# Designing a minibinder against a DUF7355 protein

The target was a DUF7355 domain-containing protein. Its binding site ran along a beta sheet and took in a neighboring helix and several loops.

Target sequence: MGIHTEVSPGLSSFRKVAEVVVAQVADNYLFVPATAPTYAQIHADIVGALQILWKNLEFKVTPSFNSFSMSFDFRLDIDKDDPIFFSVIYSWDNSDF

Starting binder, 87 residues: HYYVNVKVEINFKKDKNGKKRSILMVIDGPGNEKIREEIKRLEEIHFPRVMELFKRAEEGDEEAIEEIREILEEFTEALQEFVEELN

Here is the predicted structure of the unmutated complex.
């Protein structure tokens, strides 16, 4: 199992920033019970961090949570005629919470 | 035309405070509701077994590590085939 594979062609620095923010925020909740308020706070923290990093960019982050993972669907309006879409899925074992 | 590129990072690190086992997937290209629904369907199919295998993989079980890799490759291939069918 290797570390990071190289970013595939077509991924931008925006995708890399989003994946880092998702992972860092999720790590802050490692020992917090996985409940609906917790997931809402994770989503809010991600949006808040990205609003600072992408302060001149209009974007939307749509969360989705289940017992296996949390998913964040990103829409970035860099170009009105060609928005960027990508998803970041973060799975962890939180059954002890 | 629709497309997807998938990047996967798997983290087995665990410290004294119980740092978690995690999978990070970045899926570029899901601007279509059907693609997003298919991603969720594939998660429900594949991730329960992947998460069970993480406990064995932490212990160094090479068979578990290889099975995780194979499952994520199946996920990726299934998603790419689904997207090609949309085109």
């Amino acid at each position: 199992m290797g570390i990071h594979t190289e970013v595939s062609p077509g991924l931008s620095s925006f995708r890399k920033v989003a994946e880092v923010v998702v992972a860092q925020v999720a790590d802050n909740y490692l020992f917090v019970p996985a409940t609906a308020p917790t997931y809402a706070q994770i989503h809010a923290d991600i949006v808040g961090a990205l609003q600072i990093l992408w302060k001149n960019l209009e974007f939307k982050v749509t969360p989705s949570f289940n017992s296996f993972s949390m998913s964040f669907d990103f829409r970035l309006d860099i170009d009105k005629d060609d928005p960027i879409f990508f998803s970041v899925i973060y799975s962890w074992d939180n059954s002890d919470f | 035309h629709y497309y997807v590129n998938v990047k996967v990072e798997i983290n087995f690190k665990k410290d004294k405070n119980g740092k978690k086992r995690s999978i990070l997937m970045v899926i570029d290209g899901p601007g279509n509701e059907k693609i997003r629904e298919e991603i969720k369907r594939l998660e429900e199919i594949h991730f329960p077994r992947v998460m069970e295998l993480f406990k064995r993989a932490e212990e160094g079980d090479e068979e578990a590590i290889e099975e995780i890799r194979e499952i994520l490759e199946e996920f990726t291939e299934a998603l790419q085939e689904f997207v090609e069918e949309l085109n």

All structures and outcomes here were computed predictions, unverified by experiment.

Initially, the binder's second strand paired with the target's Phe85–Asp93 stretch through backbone hydrogen bonds, while its first helix lay across the sheet. Each variant was made from the best design so far, the baseline, and only improvements were carried forward.

1. Glu43→Val replaced a binder helix residue that hydrogen-bonded to target Ser69 and Ser71 and touched Ile89. The binder's predicted hold was essentially unchanged. Valine kept only the Ile89 contact, suggesting that those hydrogen bonds added little.

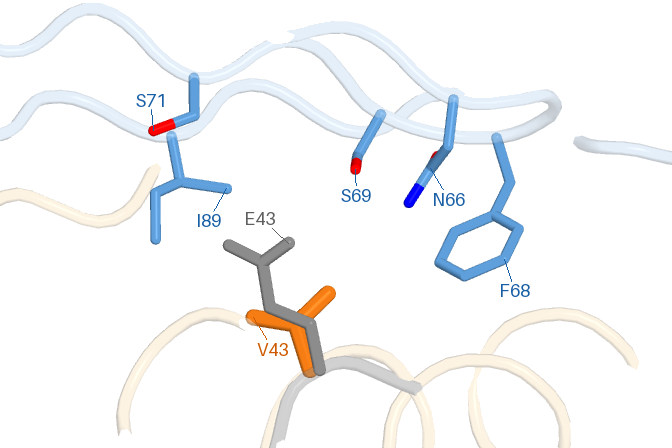
Glu43→Val, with the old side chain gray, the new one orange, and target residues including Ser69, Ser71 and Ile89 blue. The close-ups each come from a single predicted structure, whose polar contacts are dashed; the text counts only contacts that most of the models share.

2. Asp28→Leu + Pro30→Tyr changed the binder's second strand, where aspartate formed a salt bridge with target Arg15 and proline grazed Phe85. Predicted affinity was higher, and this became the baseline. Leu28 packed against target Ser87 and Ile89, and Tyr30 against Phe85 and Phe86. Their backbones bonded to Ser87 and Phe85 respectively, shifting the strand pairing by one residue. Removing proline, which cannot donate a backbone hydrogen bond, may have allowed this, but neither mutation was tested alone.

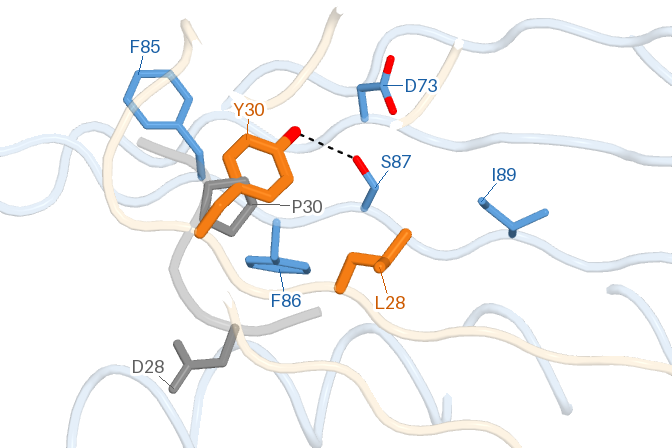
Asp28→Leu + Pro30→Tyr beside target Phe85, Phe86, Ser87 and Ile89.

3. Lys20→Tyr altered a residue early in the binder's second strand that only brushed target Phe31. It appeared to have no real effect on modelled binding. Tyrosine found no lasting partner, so this position probably contributed little.

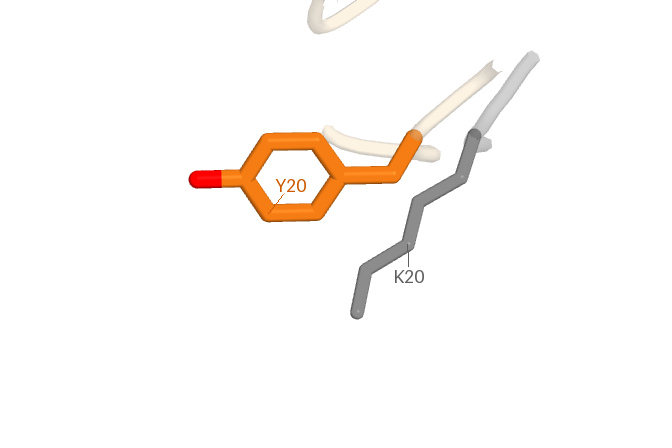
Lys20→Tyr, with no target residue near enough to draw.

4. Leu24→Phe enlarged a binder strand residue that lay against target Ser91 and paired with its backbone. In the model, it severely compromised binding. The binder could not be placed reliably, perhaps because a rigid ring did not fit beside the paired strands.

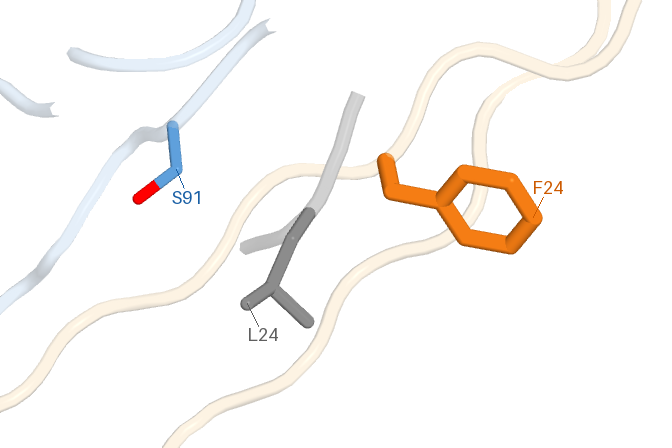
Leu24→Phe next to target Ser91.

5. Val26→Ala trimmed a binder strand residue whose backbone bonded to target Ile89. The predicted hold loosened sharply, leaving no dependable complex. Alanine offers less hydrophobic bulk and favors strands less than valine, either of which could have undermined the pairing.

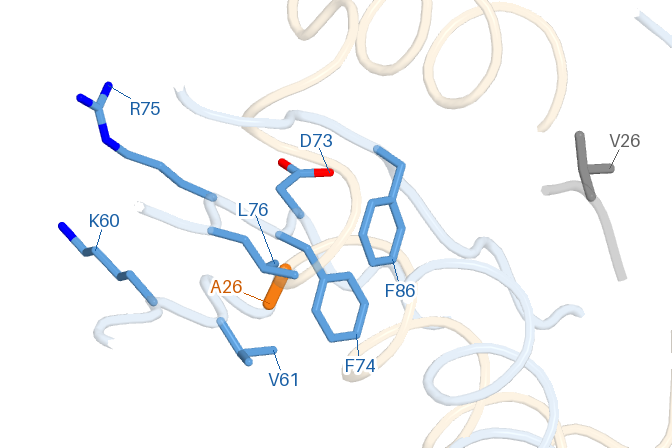
Val26→Ala with target residues including Asp73, Phe74, Arg75 and Phe86.

6. Val8→Tyr changed a residue in the binder's first strand that skimmed target Met1, Gly2 and Ile3. Computed affinity rose, and the mutation was kept. Tyr8 made no consistent target contact. Elsewhere, binder Tyr30 gained packing against target Ser87, while binder Leu24 lost its packing against Ser91. These contacts did not clearly explain the gain.

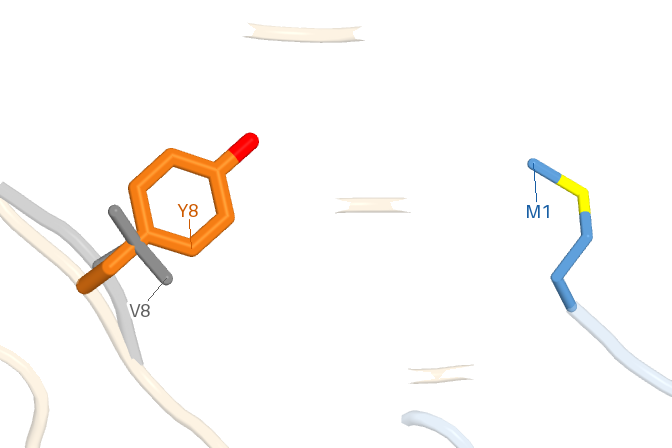
Val8→Tyr near target Met1.

7. Leu28→Ile reshaped a binder strand residue that paired with target Ser87 and rested against Ile89. It appeared to impair predicted binding greatly, and no trustworthy arrangement emerged. Isoleucine is as large as leucine but branches nearer the backbone, so shape probably mattered here.

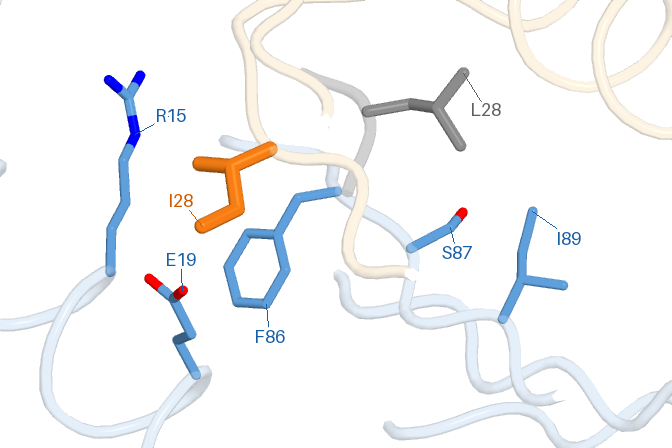
Leu28→Ile with target Arg15, Glu19, Ser87 and Ile89.

8. Leu24→Tyr revisited the binder position paired with target Ser91. Computed binding suffered badly, and the binder's placement was uncertain. Tyrosine fared like phenylalanine, strengthening the inference that an aromatic ring did not suit this spot.

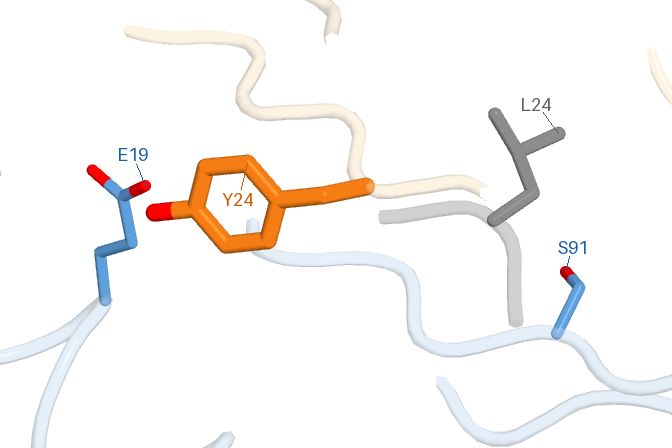
Leu24→Tyr with target Glu19 and Ser91.

9. Arg21→Asp reversed the charge of a binder strand residue that touched target Leu30, Phe31, Trp92 and Phe97 and hydrogen-bonded to the Asp93 backbone. The modelled hold became far weaker, with no credible docking. Aspartate probably lacked the reach for those contacts and may have been repelled by target Asp93 and Asp96.

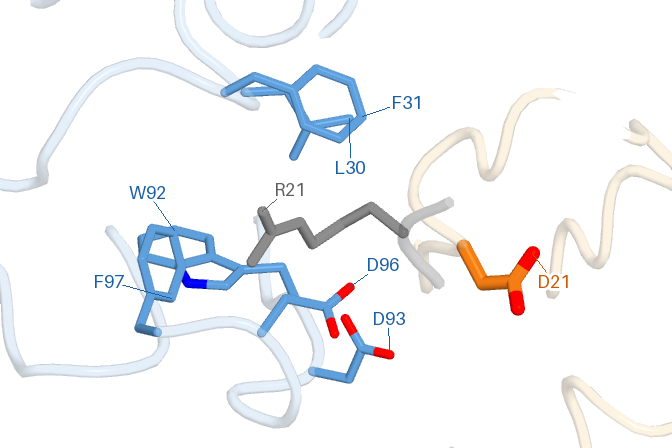
Arg21→Asp among target Leu30, Phe31, Trp92, Asp93, Asp96 and Phe97.

10. Val26→Ala was tried again, now with Tyr8 in the binder and the valine both touching and backbone-bonded to target Ile89. Predicted affinity was far lower, again without a reliable complex. The need for a larger, strand-favoring residue seemed to persist.

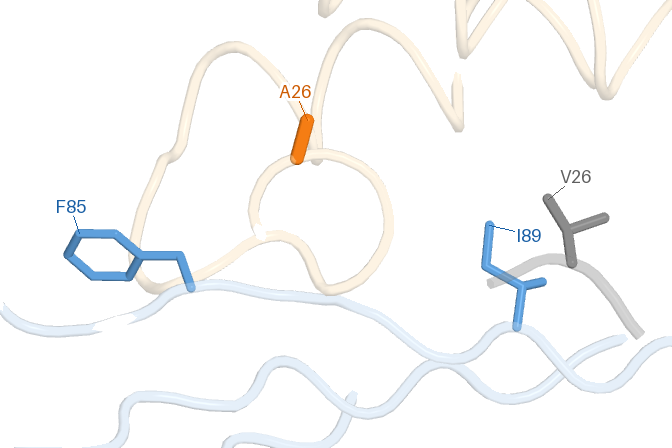
Val26→Ala with target Phe85 and Ile89.

11. Asp15→Ile + Ile27→Arg changed the binder's first and second strands. Aspartate had touched target Phe31, and isoleucine Glu19 and Val88. The pair appeared to impair modelled binding severely, leaving the binder's position unresolved. Arginine may have been too long and polar to fit between the target's helix and sheet, though either mutation could have been responsible.

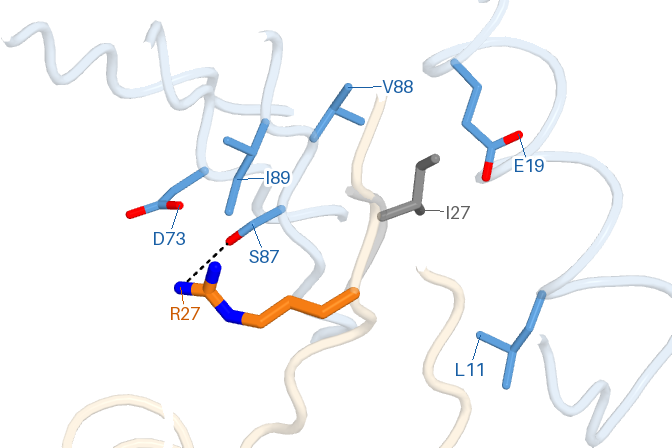
Ile27→Arg with target residues including Glu19, Val88 and Ile89.

12. Val26→Glu + Glu33→Gly replaced the binder's strand partner for target Ile89 and a helix residue resting on target Phe85. In the model, binding was heavily compromised, and no new contacts could be trusted. A charge beside Ile89 and a flexible glycine in the helix were both plausible causes.

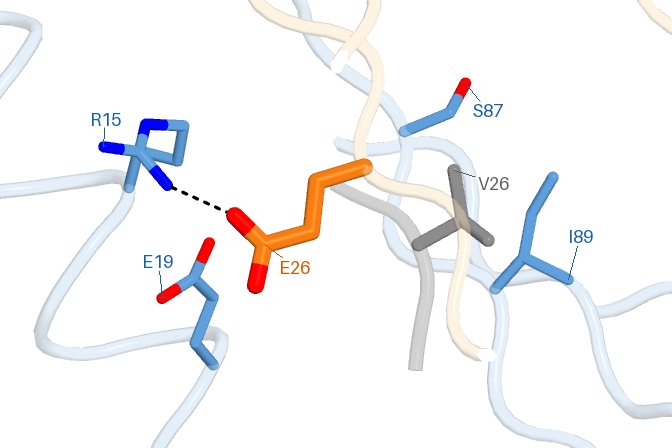
Val26→Glu with target Arg15, Glu19, Ser87 and Ile89.

13. Val26→Ile added one carbon to the binder side chain lying against target Ile89. The predicted hold tightened, giving a new baseline. Ile26 kept the backbone bond but lost the packing against Ile89, so target contacts did not explain the gain. Isoleucine shares valine's strand-favoring branch, and its extra bulk may have steadied the binder itself.

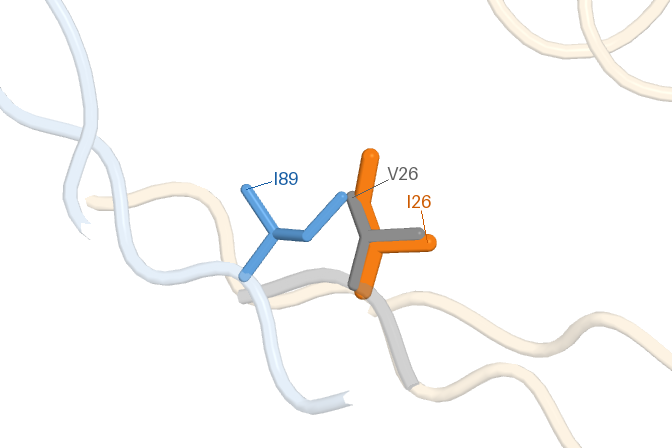
Val26→Ile beside target Ile89.

14. Tyr30→Val shrank a binder strand residue that covered target Phe85, Phe86 and Ser87, with hydrogen bonds to Phe85 and Ser87. Expected affinity fell steeply, and no convincing complex formed. Valine can donate a backbone hydrogen bond too, so tyrosine's ring or hydroxyl probably mattered.

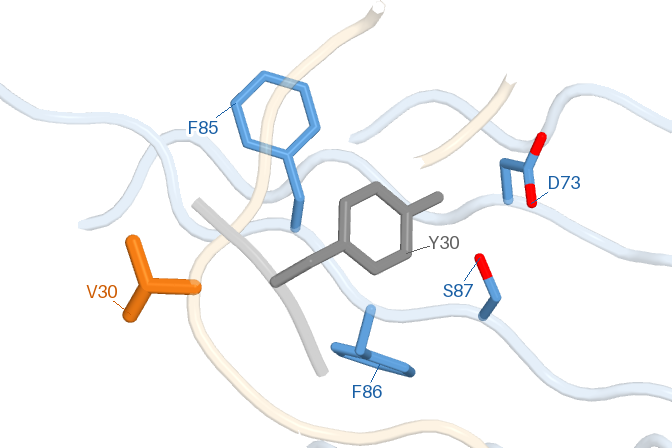
Tyr30→Val with target Asp73, Phe85, Phe86 and Ser87.

15. Phe54→Ser exchanged a binder helix residue that leaned on target Trp92 and Asp93. It appeared to impair predicted binding. Serine scarcely reached Asp93 and lost Trp92, suggesting that a small polar group could not replace the ring's broad surface.

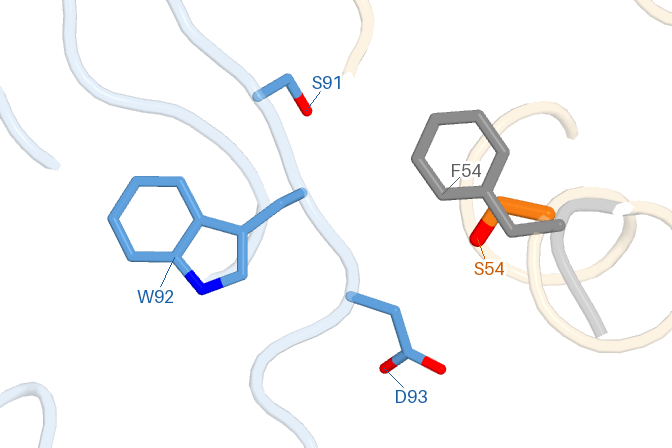
Phe54→Ser near target Ser91, Trp92 and Asp93.

16. Leu28→Asp + Phe54→Trp restored the binder's original aspartate, where leucine met target Ser87 and Ile89, and enlarged the ring against target Trp92 and Asp93. Computed binding was much worse. The binder shifted, Asp28 regained its salt bridge with target Arg15, and Trp54 only grazed target Asp93. Binder Ile23 paired with target Ser91 again, suggesting a return toward the starting alignment, although the two mutations' effects could not be separated.

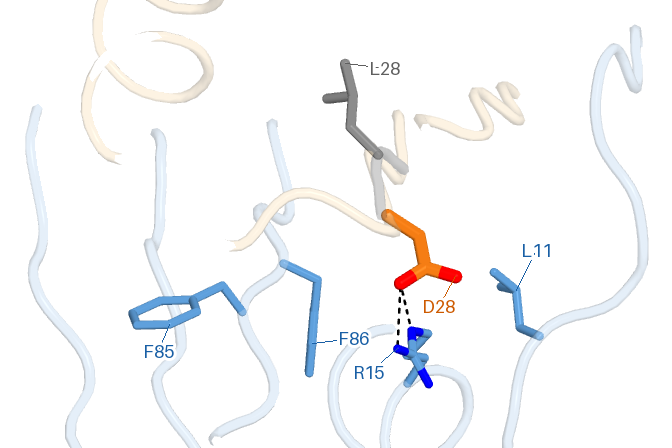
Leu28→Asp with target Leu11, Arg15, Phe85 and Phe86.

17. Met51→Tyr changed a binder helix residue touching target Phe68. The modelled hold tightened, and the mutation joined the baseline. Tyr51 kept that contact, packed against target Asn94, and hydrogen-bonded to Asn94 and the Ser95 backbone. A ring with a polar tip likely suited this meeting of an aromatic residue and a polar loop.

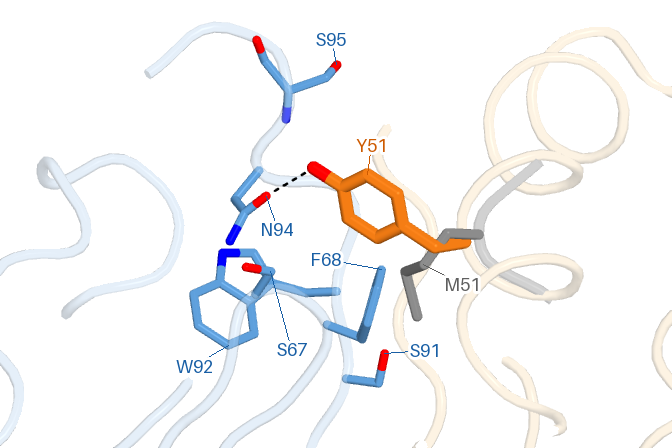
Met51→Tyr with target residues including Phe68, Asn94 and Ser95.

18. Ile23→Pro altered a binder strand residue nestled against target Leu30 and Tyr90. Predicted affinity was far lower. Proline kept both contacts, but neighboring binder Ser22 lost its backbone bond to target Asp93, suggesting that proline's constrained backbone distorted the strand.

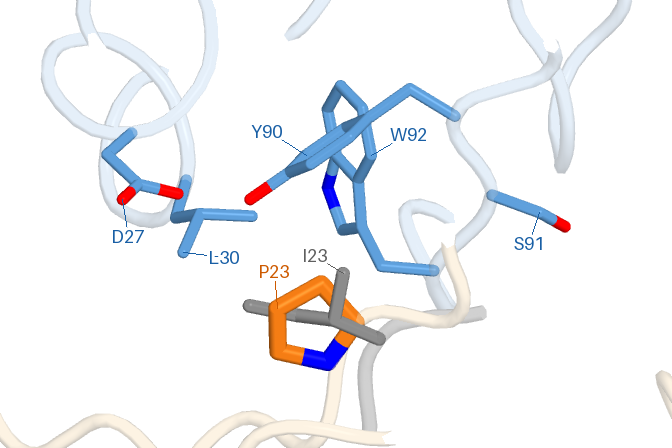
Ile23→Pro with target residues including Leu30, Tyr90 and Trp92.

The best design was variant 17, carrying Val8→Tyr + Val26→Ile + Asp28→Leu + Pro30→Tyr + Met51→Tyr. Its predicted binding was far better than that of the starting design.

Final sequence: HYYVNVKYEINFKKDKNGKKRSILMIILGYGNEKIREEIKRLEEIHFPRVYELFKRAEEGDEEAIEEIREILEEFTEALQEFVEELN

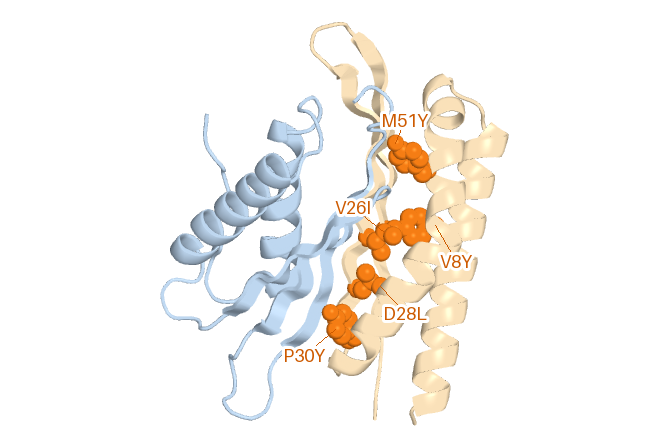
The final complex, with the target pale blue, the binder pale orange, and side chains that differ from the start as orange spheres.

Above all, the predictions favored a binder that extended the target's sheet, with binder positions 22, 24, 26, 28 and 30 paired to target Asp93, Ser91, Ile89, Ser87 and Phe85. Along that binder strand, they preferred leucine at 24 and 28, isoleucine at 26, tyrosine at 30 and a long, positive arginine at 21. On the binder's helix, they favored tyrosine at 51, bridging target Phe68 and Asn94, and phenylalanine at 54, against target Trp92. Binder Tyr8 helped for unclear reasons, while positions 20 and 43 each tolerated the one substitution tried.

The changes to avoid in the binder, by these predictions, were aspartate at 21, proline at 23, aromatic rings at 24, isoleucine at 28, and smaller side chains at 26, 30 or 54. Charged residues at 26, 27 and 28 also looked risky, though those mutations were only tried alongside others.